Design review of a nanobody against a Streptomyces DUF1579 protein

The target is a DUF1579 domain-containing protein from an unclassified Streptomyces, and the sequence used may be one domain of it. The site is a stretch of strands rich in aromatic side chains, bordered by loops and a short helical segment.

Target sequence: MNDFDFFLGDWDVANRWLADFLDPDSGWEEFPGTSRATRHFGGAASVDEIEFPTKGSGGMTLRLYDPQLEQWTLNWASRRTGTLFAPVAGRFEAGTGRGVFEGEDTYGGKAVLVRFVWSRTDTGSPRWEQFFSADEGASWVHNWTMDFTRRAAAE

Starting nanobody sequence: QVQLQESGGGLVQPGGSLRLSCAASGSISSGYTAGWYRQVPGKERELVATILSDGLTNFADSARGRFTISRGNAKNTVYLQMNNLKPEDTAVYYCWSRLFGSGREETWGQGTQVTVSS

The predicted pose of the binder on its target:
């Protein structure tokens, strides 16, 4: 299994997100991040530790492949809370450099559907995006983007 | 865990002003998005205002031009200044914070009543 091998290593992360995750006109904030991703279980697991220094926080994502369902779960663990959050589940589409992962959450006291999209995974400059739906999938608000630039290996 | 505590609610005449305060326990002051929601009985909570860690603010249409949101110097306090209050602003006001995009990283205060009545 090599679906997340594109992400292996160290990254600078350019973040932007909406002030209100349900209002596309609420204005975007930009902030930096760093990520270190590792491969485990012969590629059936991927882990990264991500830091947002201007936010004073970070977390880890544990990605696990289920061979029976032929899908990944992406499981966020927050350093601030010390808890593992409900996963999103999905897969990469072969030959596209794109994967879609969906789940459920709450935001502002409302139930939302969550979609993560990994894209450009075949370019060396992958992108991650988050979308919320507060109307059971009828419309989606793009509310967070991470653009990854690979850091040069230290000699 | 972070706890949020609101203060500053009360009864005010139409056209008056109130300043709500939200104090956070723990170390979340530098990285969090904070804000205020309000709720009228029988209705869903609605967003009033947000402030990002970089100071960018956003307001609901009903609040824009009348309300201001700011952070205190201690980084663990958020203020909502409400001017030119109307009877329609009567609600329970909740302090809210979000660290990341997950709802489980949201924290809510217990609420403070604001009543605008002559």

Numbering runs sequentially along each chain and follows no antibody scheme. The structures and binding effects described here may be plausible, but all are predictions and none is a measurement.

In the starting model, the binder's CDR3 places F100 among target W17, F52, S57, W76 and W144, then runs alongside target residues 105 to 108. CDR2 sits by target E29 and K55, and framework side chains meet target D20 and G108. Each step alters the working design, meaning the best one so far, and is compared with it.

The first step, N to T at position 58 in CDR2, is predicted to weaken binding. The binder's N58 rests against target S26, whereas the variant cannot be placed on the target with confidence. Threonine branches close to the backbone and may fit this spot less well, though one modest contact hardly explains the result. N58 stays.

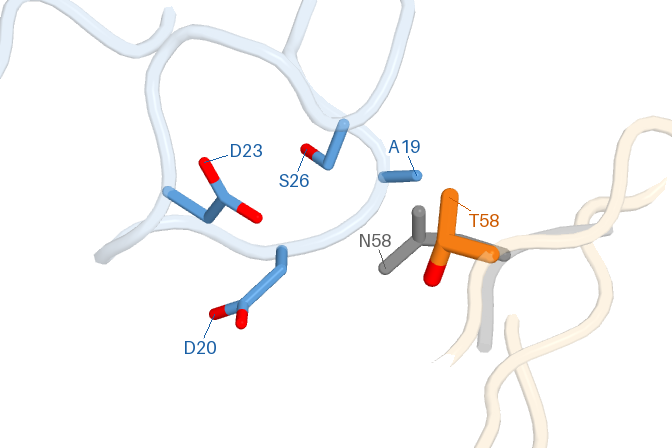
N to T at binder position 58, with the old side chain in gray, the new one in orange and target A19, D20, D23 and S26 in blue. Dashes in these pictures mark polar contacts in a single prediction; some don't hold up in repeat predictions, and the text doesn't count them.

Replacing E with D at position 106 in CDR3 gives a predicted loss. The binder's E106 lies against target Y107 and hydrogen bonds to the backbone of target G108. No dependable pose emerges for the variant. Since aspartate keeps the charge but is one carbon shorter, reach is probably what matters, and the glutamate is retained.

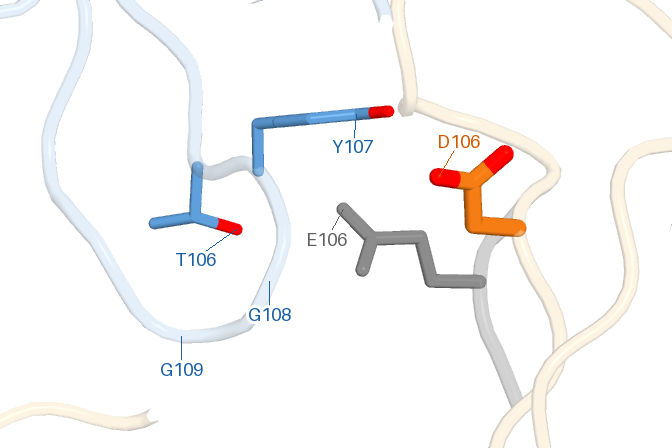
E to D at binder position 106, beside target T106, Y107, G108 and G109.

L to F at position 99, also in CDR3, is predicted to be neutral. The leucine leans on target R80, while the phenylalanine lies against target K55 and S57. One set of contacts seems to be traded for another of similar worth, and the working design keeps L99.

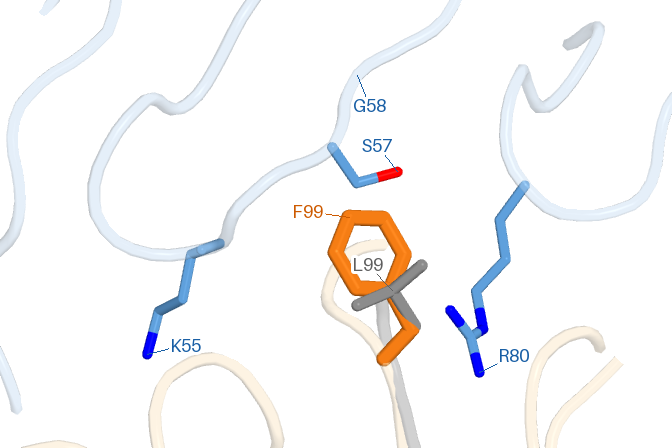
L to F at binder position 99, with target K55, S57, G58 and R80.

With G to H at position 103, the design comes out behind in the prediction. This CDR3 glycine uses its backbone to hydrogen bond with target D105 and with the backbone of target T106. The histidine variant has no reliable placement. Such close main-chain pairing may leave no room for a ring, or may need a conformation that glycine adopts more easily, so G103 remains.

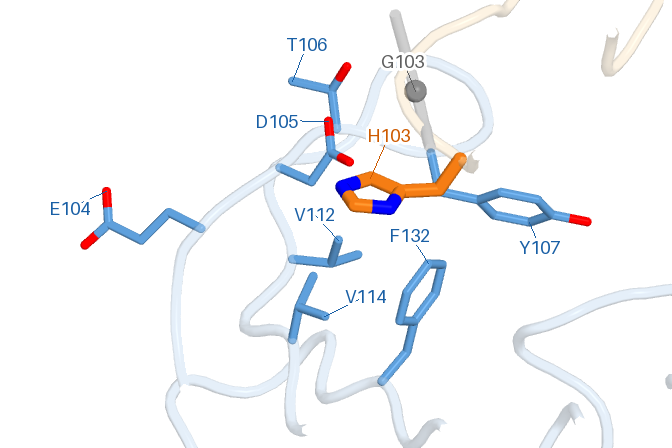
G to H at binder position 103, laid onto the earlier design's pose near target D105, T106, Y107 and F132.

G to W at position 31 in CDR1 is predicted to be deleterious. The glycine only grazes target T54 and K55, and with tryptophan the complex becomes uncertain. Light contact need not mean spare room: the loop may pass too close to the target for a large side chain. The replacement is dropped.

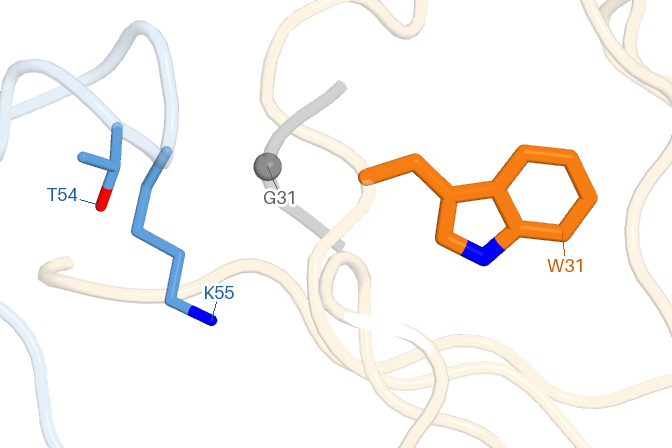
G to W at binder position 31, laid onto the earlier design's pose next to target T54 and K55.

The next step, S to G at position 102 in CDR3, brings a large predicted gain. The serine touches target F85 and hydrogen bonds to target D105, while the glycine merely brushes target D105 and F132. Elsewhere, the binder's Y32 gains a hydrogen bond to target R80, and its R98 gains one to the backbone of target A19. A more flexible CDR3 plausibly lets the binder settle better as a whole, outweighing the local bond it gives up. G102 enters the working design.

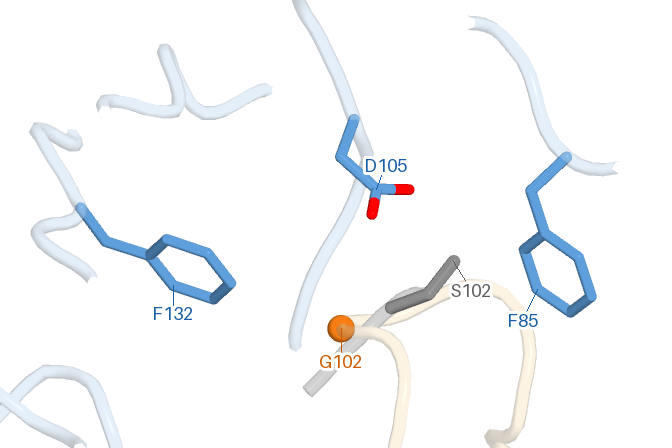
S to G at binder position 102, with target F85, D105 and F132.

After S to N at position 53 in CDR2, the nanobody is predicted to bind much more weakly. The serine hydrogen bonds to both target E29 and K55. Asparagine makes neither bond and only skims target E29, T54 and K55. The short hydroxyl appears to fit between these charged residues in a way that the longer amide cannot, and S53 is kept.

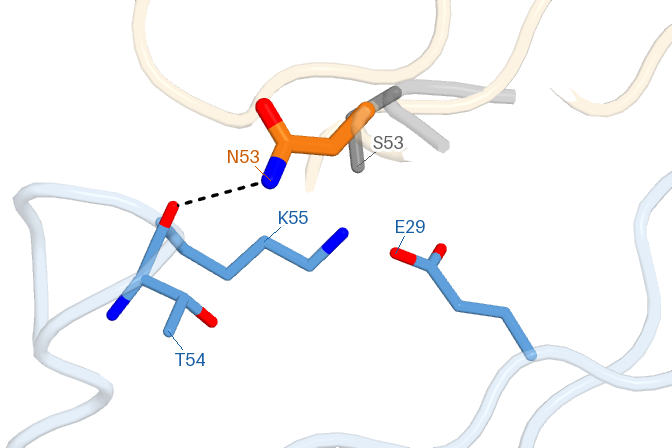
S to N at binder position 53, among target E29, T54 and K55.

G to N at position 31 produces a large predicted loss. In the current working design, the binder's G31 makes a backbone hydrogen bond to target K55, and the asparagine variant yields no trustworthy pose. As a modest polar side chain fares poorly along with tryptophan, the position likely depends on the tiny size or backbone freedom of glycine, which stays.

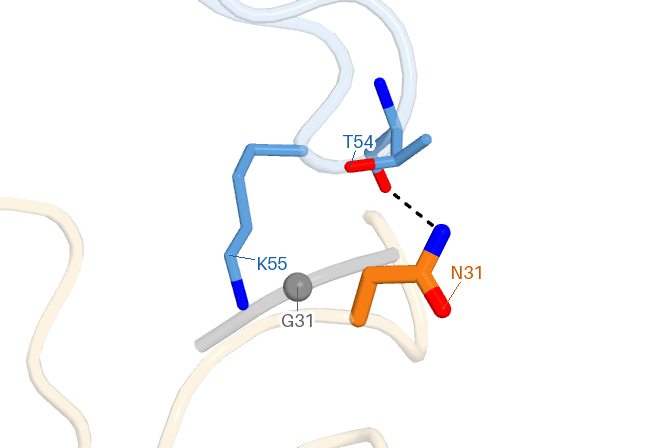
G to N at binder position 31, beside target T54 and K55.

Two CDR3 replacements together, R to S at position 104 and E to D at position 105, come out ahead in the prediction. The arginine contacts target F85 and A86 and forms a salt bridge with target D105; of these, the serine keeps only F85. The glutamate hydrogen bonds to target W76 and S78, whereas the aspartate engages target R80 through a salt bridge and a backbone hydrogen bond. Both acids touch target F85. Elsewhere, binder R98 loses its bond to target A19, and binder F100 loses contact with target K55. The new pairing with R80 may outweigh these losses, but neither replacement is tested alone, so the credit belongs to the pair. Both are carried forward.

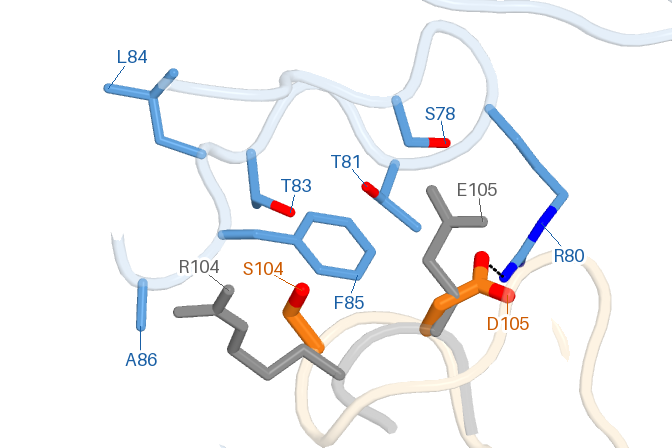
R to S at binder position 104 and E to D at position 105, with target S78, R80, F85 and A86.

L to Y at position 99 is predicted to weaken binding sharply. The leucine now lies against target K55, and the tyrosine rests on target R80 instead. Binder G31 loses its bond to target K55, and binder F100 loses touch with target G58 and W76 while reaching target F31. New contacts from binder R98 to target W17 and from binder S104 to target D105 apparently do not compensate. Phenylalanine was neutral here in an earlier background, so ring size alone is an unlikely cause; the hydroxyl or the altered CDR3 may be responsible. L99 is retained.

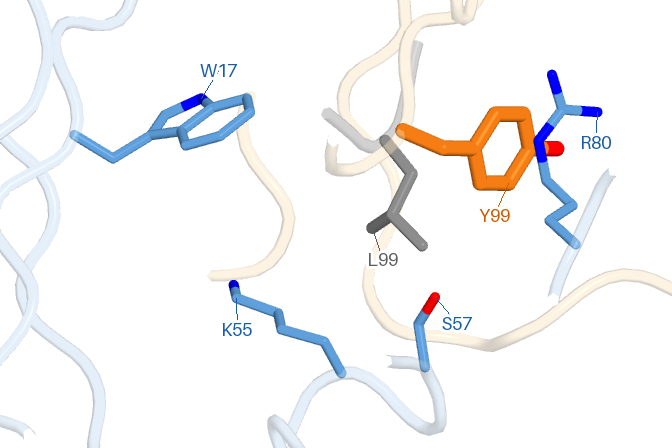
L to Y at binder position 99, with target W17, K55, S57 and R80.

Combining L to A at position 52 in CDR2 with L to Y at position 99 gives a predicted loss. The binder's L52 covers target A19 and E29, while alanine scarcely reaches E29. This time the tyrosine contacts target K55, S57 and R80 and hydrogen bonds to the K55 backbone, but the binder's D105 loses its backbone bond to target R80. The setback is smaller than with tyrosine alone, so it is no evidence that alanine itself is harmful. Neither replacement is adopted.

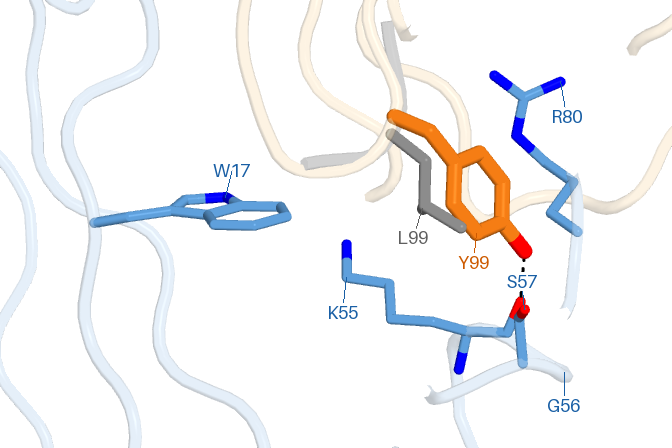
L to Y at binder position 99 in the double variant, with target W17, K55, G56, S57 and R80.

In CDR1, G to I at position 31 together with Y to A at position 32 falls far behind in the prediction. The glycine supplies its backbone bond to target K55, and the tyrosine both lies against target R80 and hydrogen bonds to it. The variant cannot be positioned reliably. Isoleucine may crowd the loop and alanine lacks the ring and hydroxyl that meet R80, but their effects cannot be separated. The working design is unchanged.

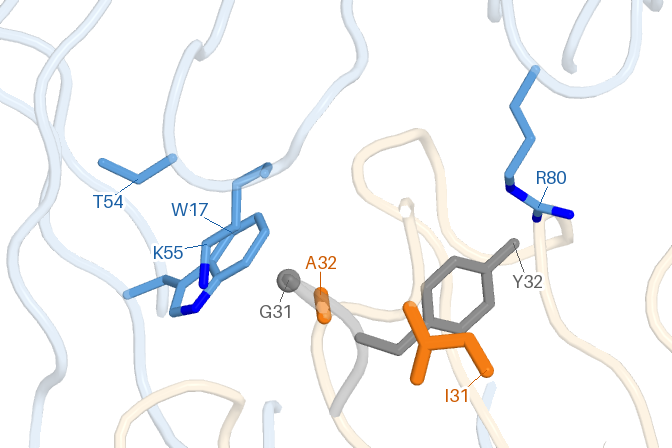
G to I at binder position 31 and Y to A at position 32, laid onto the earlier design's pose near target W17, T54, K55 and R80.

F to V at position 100 is predicted to be strongly deleterious. The phenylalanine fills the pocket formed by target W17, F52, S57, G58, W76 and W144. Valine still touches much of it, adds target F31 and K55, and makes a backbone hydrogen bond to S57, but no longer reaches G58 or W76. Binder G31 also loses its bond to target K55, and binder Y32 leaves target R80, which binder L99 now touches. A smaller side chain probably underfills this aromatic pocket and shifts the neighboring loops. F100 stays.

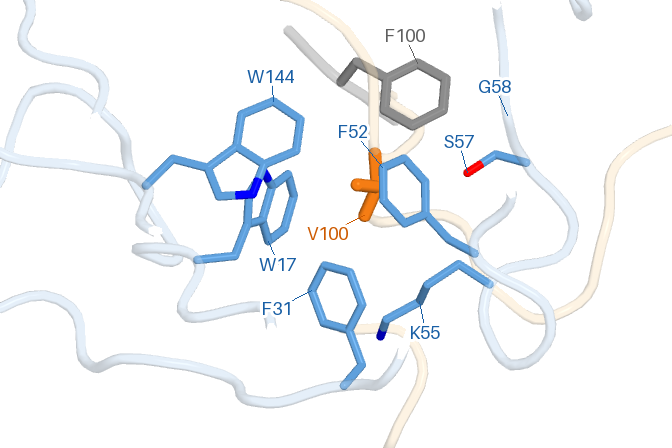
F to V at binder position 100, among target W17, F31, F52, K55, S57, G58 and W144.

A large predicted loss follows S to E at position 29 in CDR1, made with R to Y at position 98 in CDR3. The serine hydrogen bonds to the backbone of target K55, while the glutamate finds no consistent partner. The arginine bonds to the backbone of target L18 and lies against target F21 and Y107; the tyrosine keeps Y107, meets target W17 and bonds to the backbone of target A19. Binder S97 and T107 gain hydrogen bonds to target R80, but binder Y32 loses its own, and binder F100 parts from target W17. Either replacement could drive this rearrangement, and both are discarded.

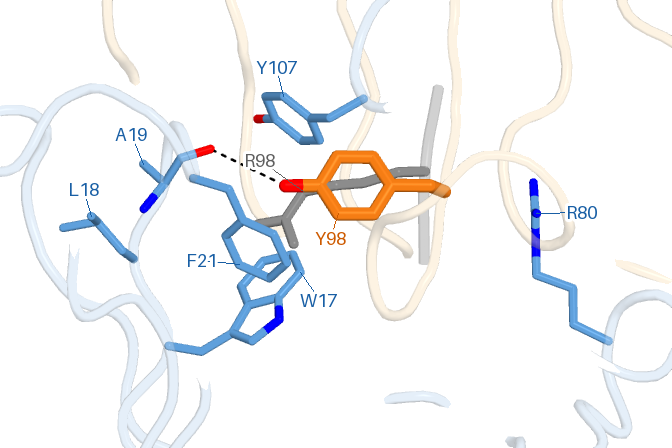
R to Y at binder position 98, with target W17, L18, A19, F21, R80 and Y107.

With G to F at position 31 and L to D at position 52, the design is predicted to bind far more weakly. The phenylalanine makes no lasting contact in place of the glycine's bond to target K55. The aspartate gives up the leucine's contact with target A19 and puts a negative charge beside target E29, where binder D54 already sits. Binder Y32 loses its bond to target R80 and binder L99 moves from target K55 to R80, while binder F100 gains target K55 and binder S104 a backbone bond to target D105. Charge repulsion and the loss of glycine are both plausible causes, and neither replacement is kept.

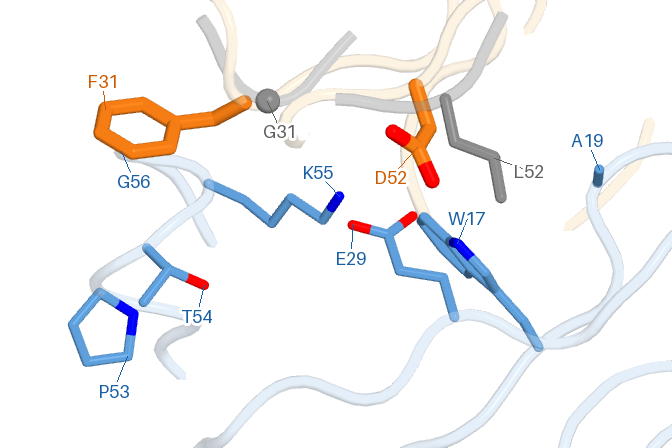
G to F at binder position 31 and L to D at position 52, with target A19, E29, T54 and K55.

The best design overall carries S to G at position 102, R to S at position 104 and E to D at position 105. It is predicted to bind much more tightly than the starting nanobody, with moderate confidence in the modelled interface.

Final nanobody sequence: QVQLQESGGGLVQPGGSLRLSCAASGSISSGYTAGWYRQVPGKERELVATILSDGLTNFADSARGRFTISRGNAKNTVYLQMNNLKPEDTAVYYCWSRLFGGGSDETWGQGTQVTVSS

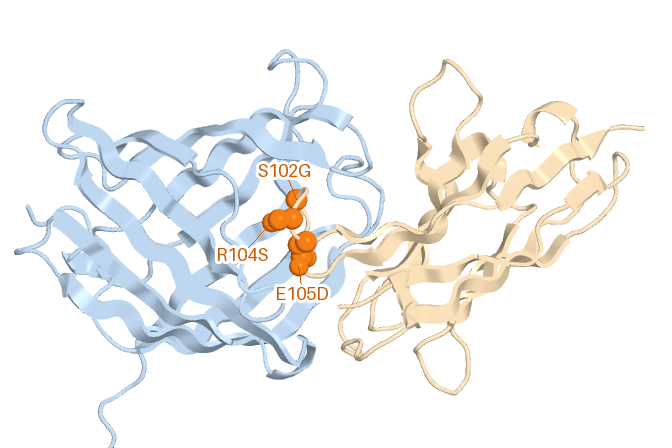
The whole final complex, with the target in pale blue, the binder in pale orange and the side chains that differ from the start as orange spheres.

Against this target, the predictions favor a large aromatic side chain at binder position 100, filling the pocket lined by target W17, F52, W76 and W144. They favor glycine at binder positions 102 and 103, where CDR3 runs close to target D105 and T106, and the full reach of glutamate at binder position 106, toward target Y107 and G108. Binder S104 and D105 are favored as a pair, with the aspartate joining binder Y32 at target R80. Around target K55 and E29, the preference is for glycine at binder position 31 and a small hydroxyl at position 53. Binder N58 is worth keeping, as is L99, although phenylalanine is tolerated there in the starting background. Binder S29, Y32, L52 and R98 all contact the target, but are changed only in pairs, so their individual needs are less certain.

The predictions argue against a side chain at binder position 31, bulk at 103, a longer side chain at 53, threonine at 58, tyrosine at 99 and shorter side chains at 100 or 106. More tentatively, they also disfavor another acid next to target E29.